# Shaping a nanobody against a DUF1492 domain-containing protein

The nanobody in this study covered a helical surface of a DUF1492 domain-containing protein, where hydrophobic side chains lay among glutamates and glutamines. All structures and binding outcomes here were computed by a model, not measured.

Target sequence: MTTKEYLSQVYLLSVRVRTKQQQAAELRNNISGVSGIDYSGIKVQVTPTPKMQDSIDRLISLEELIAQEILELEQKKEKIVNQINRLRSPLHIQILKMRYIDFLGWEKIAKQTKYSTRQIYRLHQNAIREFQERNKI

Starting nanobody: QVQLVESGGGLVQAGGSLRLSCAASGFSGRILLMAWYRQAPGKEREWVAAIFVRTGSTKYADSVKGRFTISRDNAKNTVYLQMNSLKPEDTAVYYCYVYSGEKYWGQGTQVTVSA

Predicted structure:
């Protein structure tokens, strides 16, 4: 695993969590959409249907998985932030946090730091090298 | 209006015990995860313990395993942290954390462990 791949784990896990949150929202809407009409007036729905119970069970299971992955994401972020903070260069710390913790694109990093895009690429290479040296990754 | 109210912090000698409480109220959604974090002066906030509300499953940071126990009152949305065999390095502000679709933080309670 390369250093850039290691640092990208926060982003990848955040995408995985967001995807599951979107799936849970869709499933919740589908359950609500079917039940958005007053179910007390639907005689066929007097007893719980197997399909409705399956959808509710899937939503509950998905929410539990999301909660587990939220904790995993927070723990991974905590570890990587601590490793970034070991660097001696404040600028390298800033660049790595903006890129790998805040998920900013290179253009936005350049704009906020008032460096050119070329300077940011060079600083990033140097920051990665310092990260490798300080953390042996 | 969501409220997280921590209590139980204080000053204790090394080797002593404290029990933290966090009462959660005002949530419109299901509480899925409750946890404790801590932050010592000059350090990043770090995770301590978590409990998954539906299953009761618990997880602990390596630094507190065997000394701290997270638990929950089933009748209330209250989470506890029993802290035994306290060490000076456990000195920190302890924060309650709740996930219910969004993340919520308490104001924190100070724990000070003297040598």
């Amino acid at each position: 695993m390369t250093t850039k791949e290691y640092l990208s784990q926060v982003y990848l896990l955040s995408v995985r969590v967001r995807t599951k949150q979107q799936q849970a929202a869709e499933l919740r809407n589908n359950i609500s959409g079917v039940s958005g009409i007053d179910y007390s007036g639907i005689k066929v729905q007097v007893t719980p249907t197997p399909k409705m119970q399956d959808s509710i069970d899937r939503l509950i299971s998905l929410e539990e998985l999301i909660a587990q992955e939220i904790l995993e994401l927070e723990q991974k972020k905590e570890k990587i932030v601590n490793q970034i903070n070991r660097l001696r260069s404040p600028l390298h710390i800033q660049i790595l946090k903006m890129r790998y913790i805040d998920f900013l694109g290179w253009e936005k990093i350049a704009k906020q730091t008032k460096y050119s895009t070329r300077q940011i690429y060079r600083l990033h290479q140097n920051a990665i090298r310092e990260f490798q040296e300080r953390n042996k990754i | 209006q969501v409220q997280l109210v921590e209590s139980g912090g204080g000053l204790v000698q090394a080797g002593g015990s404290l029990r933290l409480s966090c009462a959660a109220s005002g949530f419109s959604g299901r509480i899925l995860l409750m946890a404790w974090y801590r932050q010592a002066p000059g350090k990043e906030r770090e995770w301590v313990a978590a409990i998954f509300v539906r299953t009761g499953s618990t997880k602990y940071a390596d630094s507190v395993k065997g000394r701290f126990t997270i638990s929950r009152d089933n009748a209330k949305n209250t989470v506890y942290l029993q802290m035994n065999s306290l060490k000076p390095e456990d000195t920190a502000v302890y924060y309650c954390y709740v996930y219910s679709g969004e993340k919520y933080w308490g104001q924190g309670t100070q724990v000070t462990v003297s040598a």

Numbering is sequential along each chain, not by an antibody scheme. The nanobody's three binding loops, CDR1 to CDR3, and part of its framework lay mainly along target residues I60 to E78. Each variant was made from the running best, initially the starting design, and every change was to the binder.

## Variant 1

The thing to know about L to M at position 32 (CDR1) with Y to V at position 97 (CDR3) is that the pair weakened the predicted interaction.

Binder L32 had rested against target E63, and the longer methionine also reached I60 and E64. Valine lost the tyrosine's faint contact with target I70 and E74. The nanobody shifted, gaining a hydrogen bond from its Y37 to target E74 but losing the salt bridge from its R30 to target E63. The losses may have outweighed the added packing, and both changes were dropped.

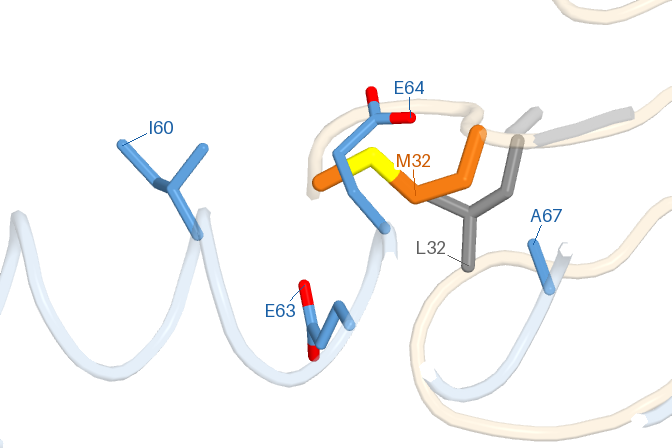
L to M at position 32 near target I60, E63 and E64, with the old side chain gray, the new one orange and target residues blue. The close-ups each come from a single predicted structure, whose polar contacts are dashed; only those that persist from model to model count as bonds in the text.

## Variant 2

With L to Y at position 33 (CDR1) and R to G at position 54 (CDR2), the modelled grip on the target loosened greatly.

Binder L33 had grazed target A67 and L71, while R54 had lain against target I60 and formed a salt bridge with E64. The variant could not be placed reliably, so no new contacts explained the result. Neither change was kept.

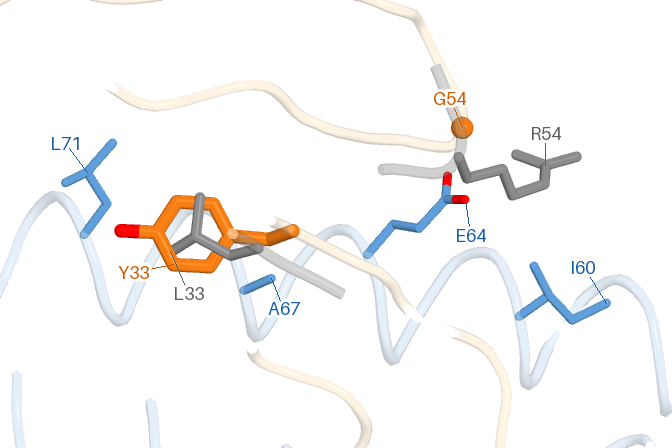
L to Y at position 33 and R to G at position 54, with target I60, E64, A67 and L71.

## Variant 3

Benchmarked against the running best, the variant with F to Y at position 52 (CDR2), R to E at position 54 and Y to F at position 99 (CDR3) ranked far lower for predicted binding.

Binder F52 had covered target A67, Q68 and L71, but tyrosine lost L71. Glutamate at 54 could not keep the salt bridge to target E64. Phenylalanine at 99 still met target I66 and I70 but, lacking a hydroxyl, lost the hydrogen bond to Q21. Any of these losses could have mattered, and the variant was discarded.

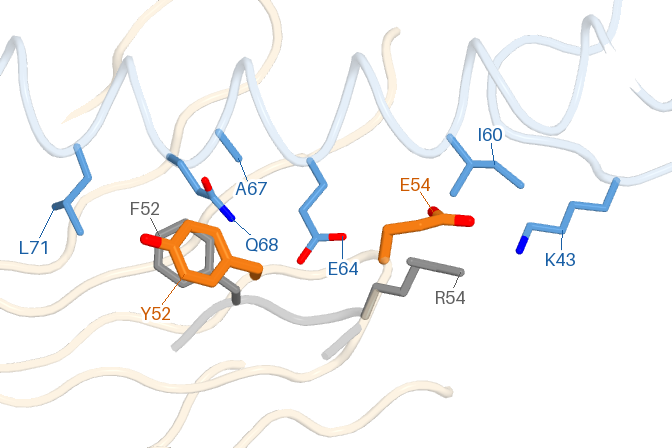
F to Y at position 52 and R to E at position 54, with target I60, E64, A67, Q68 and L71.

## Variant 4

The thing to know about F to I at position 52, K to E at position 59 (CDR2) and Y to W at position 99 is that together they greatly weakened the computed interaction.

Isoleucine kept target Q68 and L71 but lost A67. Where lysine had only brushed target L71, glutamate packed against it and hydrogen-bonded to Q75. Tryptophan touched target Q21 without tyrosine's hydrogen bond. The nanobody also moved, losing framework hydrogen bonds to target E78 and N85. The new contacts apparently did not compensate, and the starting design stayed.

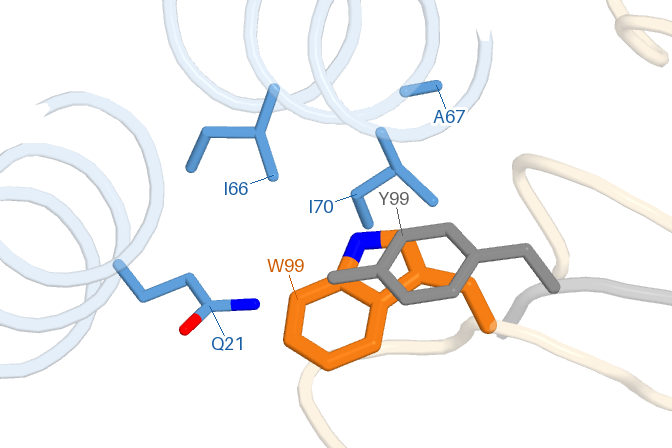
Y to W at position 99, with target Q21, I66, A67 and I70.

## Variant 5

With F to L at position 52 and Y to S at position 99, the predicted grip loosened sharply.

No dependable pose emerged. The two aromatic rings had covered target I66, A67, I70 and L71 between them, so shrinking both plausibly left too little hydrophobic contact. Both changes were dropped.

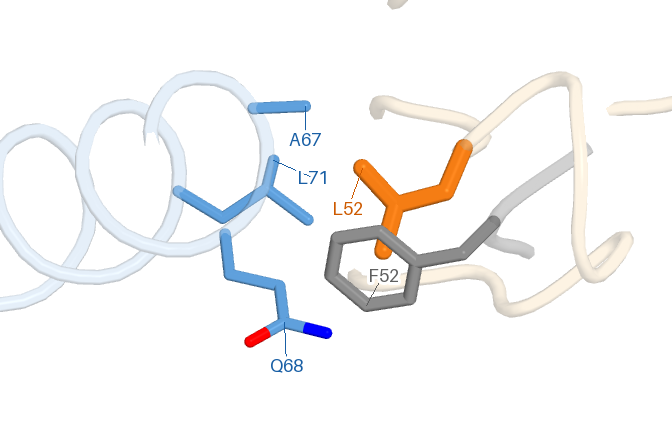
F to L at position 52, with target A67, Q68 and L71.

## Variant 6

Against the running best, the variant with S to T at position 28 (CDR1), F to V at position 52 and R to S at position 54 ranked lower for predicted binding.

Binder position 28 made no lasting contact either way. Valine retained only target L71, and serine merely grazed target E64. In the shifted pose, binder R30 formed a salt bridge with target E64, but framework hydrogen bonds to target E78 and N85 disappeared. The cost could not be assigned to one change, and none was kept.

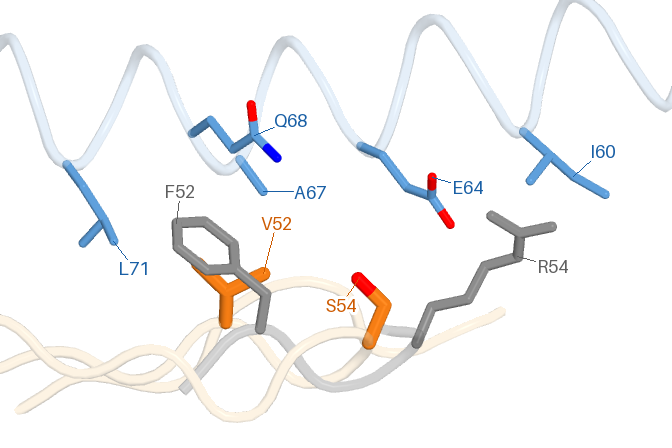
F to V at position 52 and R to S at position 54, with target I60, E64, A67, Q68 and L71.

## Variant 7

The thing to know about R to G at position 54, S to D at position 57 (CDR2) and G to V at position 101 (CDR3) is that together they strengthened the predicted interaction.

Glycine gave up the salt bridge to target E64, position 57 still had no steady partner, and valine made new, light contact with target Q21 and R28. These contacts did not readily explain the gain, but the salt bridge was evidently dispensable here. This variant became the running best.

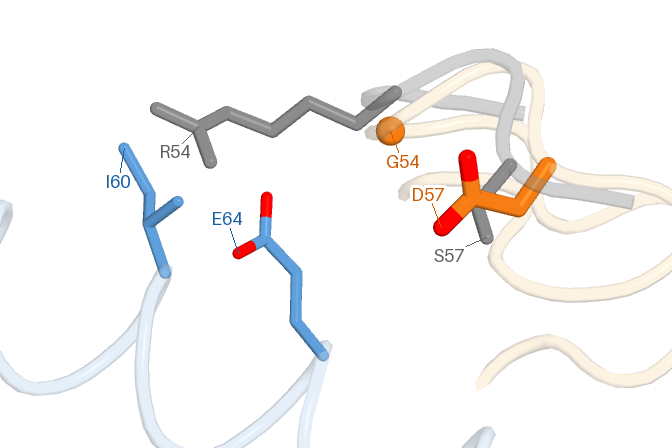
R to G at position 54 and S to D at position 57, with target I60 and E64.

## Variant 8

With R to S at position 30 (CDR1), L to M at position 32 and A to G at position 50 (CDR2), the modelled grip loosened greatly.

Serine lost the salt bridge to target E63, although methionine still lay against that residue. Without alanine's methyl group, position 50 scarcely reached target L71. The pose moved, and binder Y99 lost its hydrogen bond to target Q21. Lost charge pairing and lost packing may both have contributed. The running best stood.

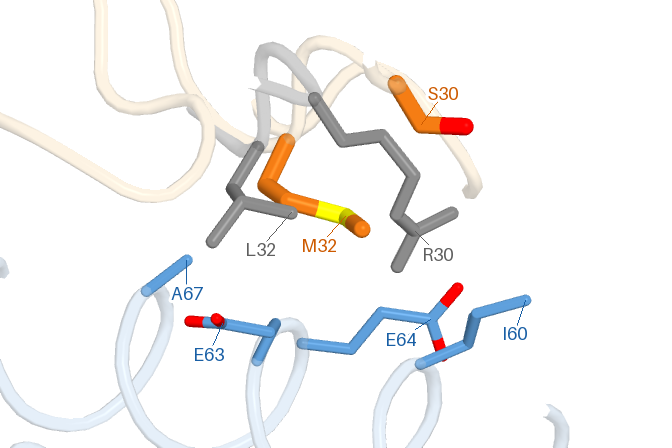
L to M at position 32 and R to S at position 30, with target I60, E63 and E64.

## Variant 9

Benchmarked against the running best, the variant with S to T at position 28 and G to H at position 29, both in CDR1, ranked higher for predicted binding.

Neither original residue had a steady contact, and afterwards only the histidine brushed target R28. Replacing a flexible glycine might have steadied the loop, but the contacts left the cause unclear. Both changes were carried forward.

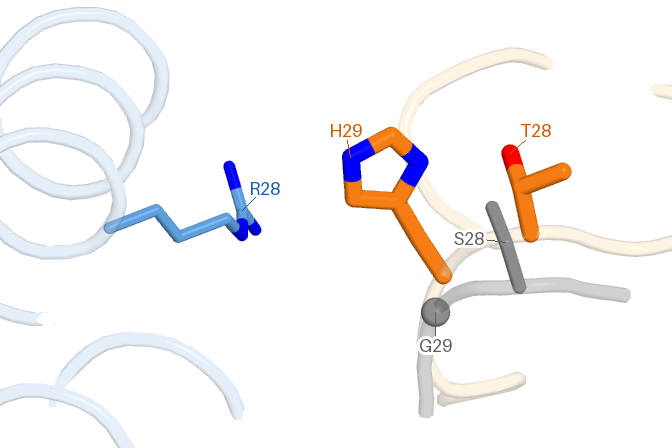
G to H at position 29 and S to T at position 28, with target R28.

## Variant 10

The thing to know about H to F at position 29, L to F at position 33 and Y to A at position 99 is that the set severely weakened the computed interaction.

No trustworthy pose was found. Binder H29 and L33 had touched the target only lightly, whereas Y99 had engaged target Q21, I66 and I70. Losing its ring and hydroxyl was a plausible cause, though not an isolated one. The set was discarded.

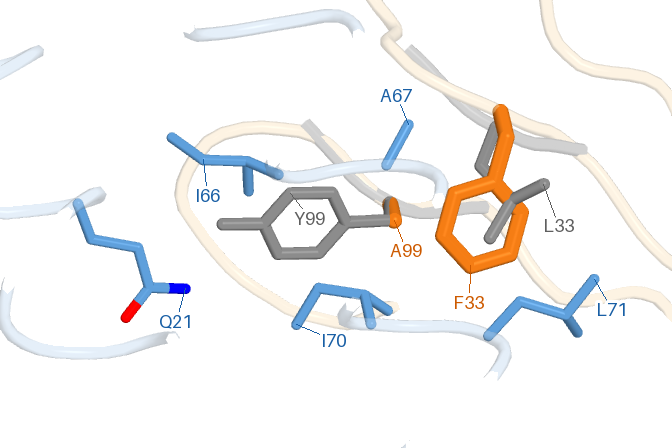
Y to A at position 99 and L to F at position 33, laid onto the earlier design's pose, with target Q21, I66, I70 and L71.

## Variant 11

With A to M at position 50, Y to Q at position 99 and V to N at position 101, the predicted grip became far looser.

Again the placement was uncertain. Methionine may have crowded target L71 where alanine had fitted, and glutamine offered no ring for target I66 and I70. Asparagine made the light contact site near target Q21 and R28 more polar. Nothing was carried forward.

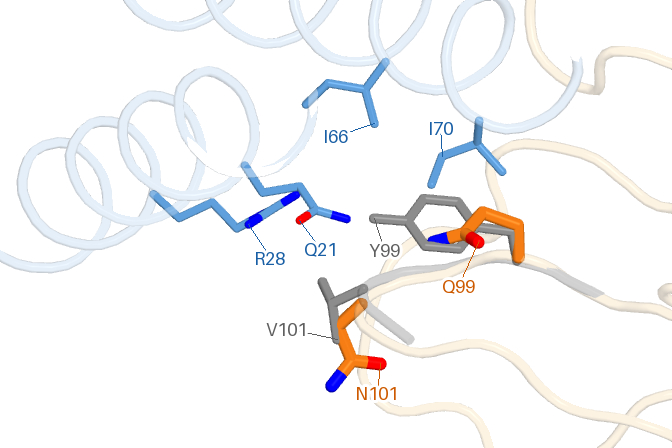
Y to Q at position 99 and V to N at position 101, laid onto the earlier design's pose, with target Q21, R28, I66 and I70.

## Variant 12

Compared with the running best, the variant with L to Y at position 33, F to V at position 52 and T to N at position 55 (CDR2) ranked higher for predicted binding.

Tyrosine settled against target I70 and L71, which leucine had only skimmed, and valine kept target A67, Q68 and L71. Asparagine exchanged threonine's faint contact with target E64 for a hydrogen bond to Q68. As the pose shifted, binder Y37 hydrogen-bonded to target E74, and binder W47 left target L71 for E74 and E78.

Y33 had fared poorly in variant 2, as had V52 in variant 6. Perhaps the smaller residue at 52 made room for the ring at 33, although other positions also differed. All three changes were kept.

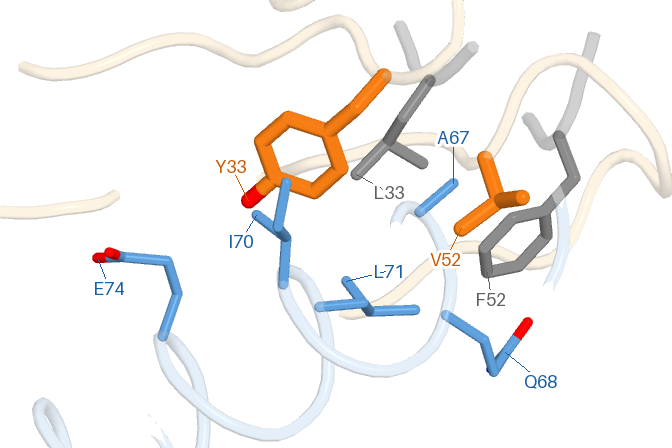
F to V at position 52 and L to Y at position 33, with target A67, Q68, I70 and L71.

## Variant 13

The thing to know about R to K at position 30, K to D at position 59 and V to I at position 101 is that together they greatly weakened the modelled interaction.

Binder R30 had paired with target E63, K59 had lain along target L71 and Q75, and V101 had rested on target R28. A short, negative aspartate may have suited this acidic helix poorly, but without a reliable pose that remained a guess. The running best was unchanged.

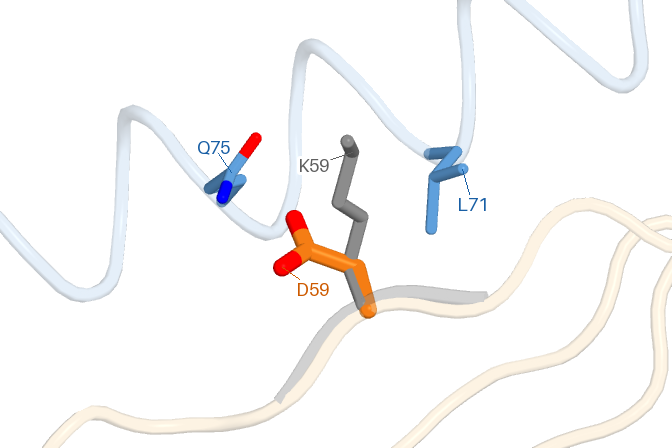
K to D at position 59, laid onto the earlier design's pose, with target L71 and Q75.

## Variant 14

With N to S at position 55, D to N at position 57 and E to G at position 102 (CDR3), the predicted grip neither tightened nor loosened appreciably.

Binder N55 and D57 had both hydrogen-bonded to target Q68. Serine lost its bond while N57 kept one, suggesting that this contact needed no charge. Position 102 stayed without a steady partner. Binder V52 lost target Q68, but K59 gained a hydrogen bond to target Q75, perhaps offsetting the losses. The changes were not adopted.

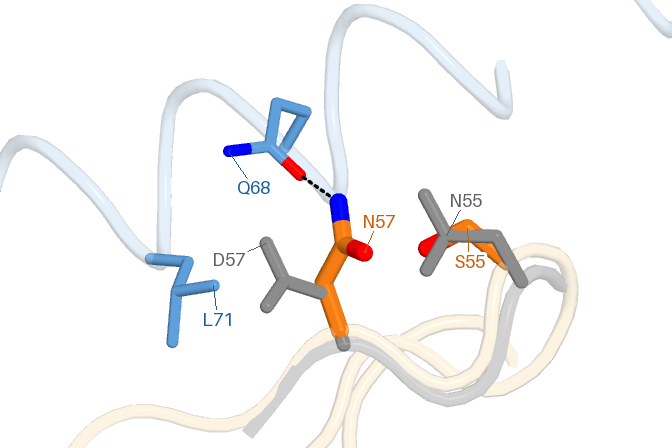
D to N at position 57 and N to S at position 55, with target Q68 and L71.

## Variant 15

Benchmarked against the running best, the variant with Y to L at position 33, N to S at position 55 and V to E at position 101 ranked far lower for predicted binding.

Leucine met target A67 and L71 but lost I70, while serine this time kept the hydrogen bond to target Q68. Despite its opposite charge, glutamate hardly reached target R28, against which valine had packed. Poorer packing at 33 and 101 was a plausible explanation, and the variant was discarded.

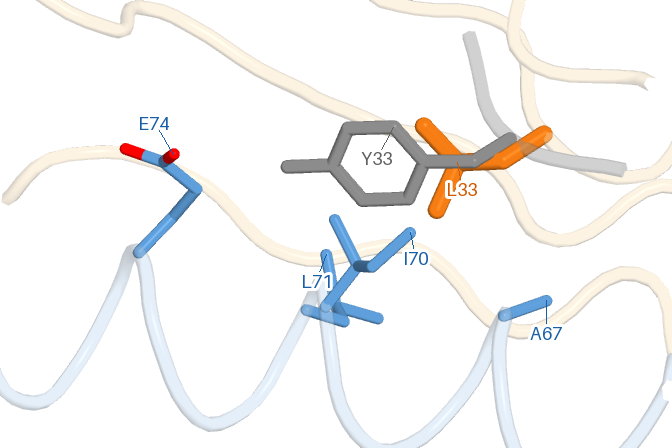
Y to L at position 33, with target A67, I70, L71 and E74.

## The overall best

Variant 12, which also carried the changes from variants 7 and 9, was the overall best. It ranked far above the start for predicted binding, and its interface was modelled with confidence.

Final nanobody: QVQLVESGGGLVQAGGSLRLSCAASGFTHRILYMAWYRQAPGKEREWVAAIVVGNGDTKYADSVKGRFTISRDNAKNTVYLQMNSLKPEDTAVYYCYVYSVEKYWGQGTQVTVSA

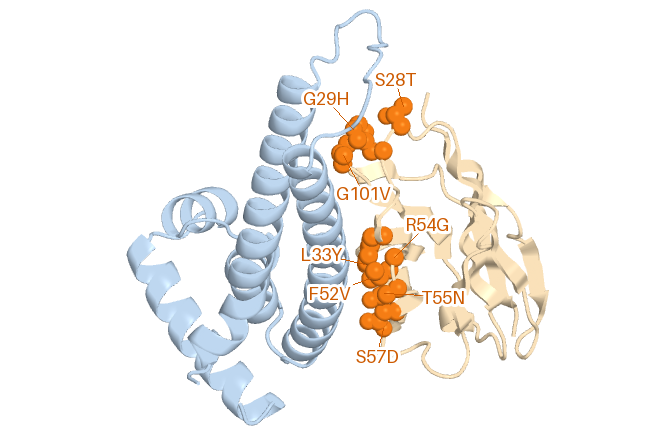
The whole final complex, with the target pale blue, the binder pale orange and side chains that differ from the start as orange spheres.

## What this target wanted from a binder

Because changes always came in groups, preferences at single positions were inferences. The predictions favored covering target I66, A67, I70 and L71 with binder tyrosines at 33 and 99 and a compact valine at 52. Binder Y99 also hydrogen-bonded to target Q21, and every variant that replaced it did far worse, even with another aromatic residue.

Around that core, they favored arginine at 30 and leucine at 32 against target E63, hydrogen-bonding side chains at 55 and 57 for target Q68, lysine's long chain at 59 along target L71 and Q75, and valine at 101 against target R28. The binder's framework contributed too, with Y37 bonding to target E74, W47 covering target E74, Q75 and E78, and E44 pairing with target K97.

The predictions disfavored variants that replaced binder R30, A50, Y99 or V101, or that put methionine at 32 or an acidic residue at 59. They favored a ring at 33 only alongside the smaller residue at 52, suggesting that these two positions were best chosen together.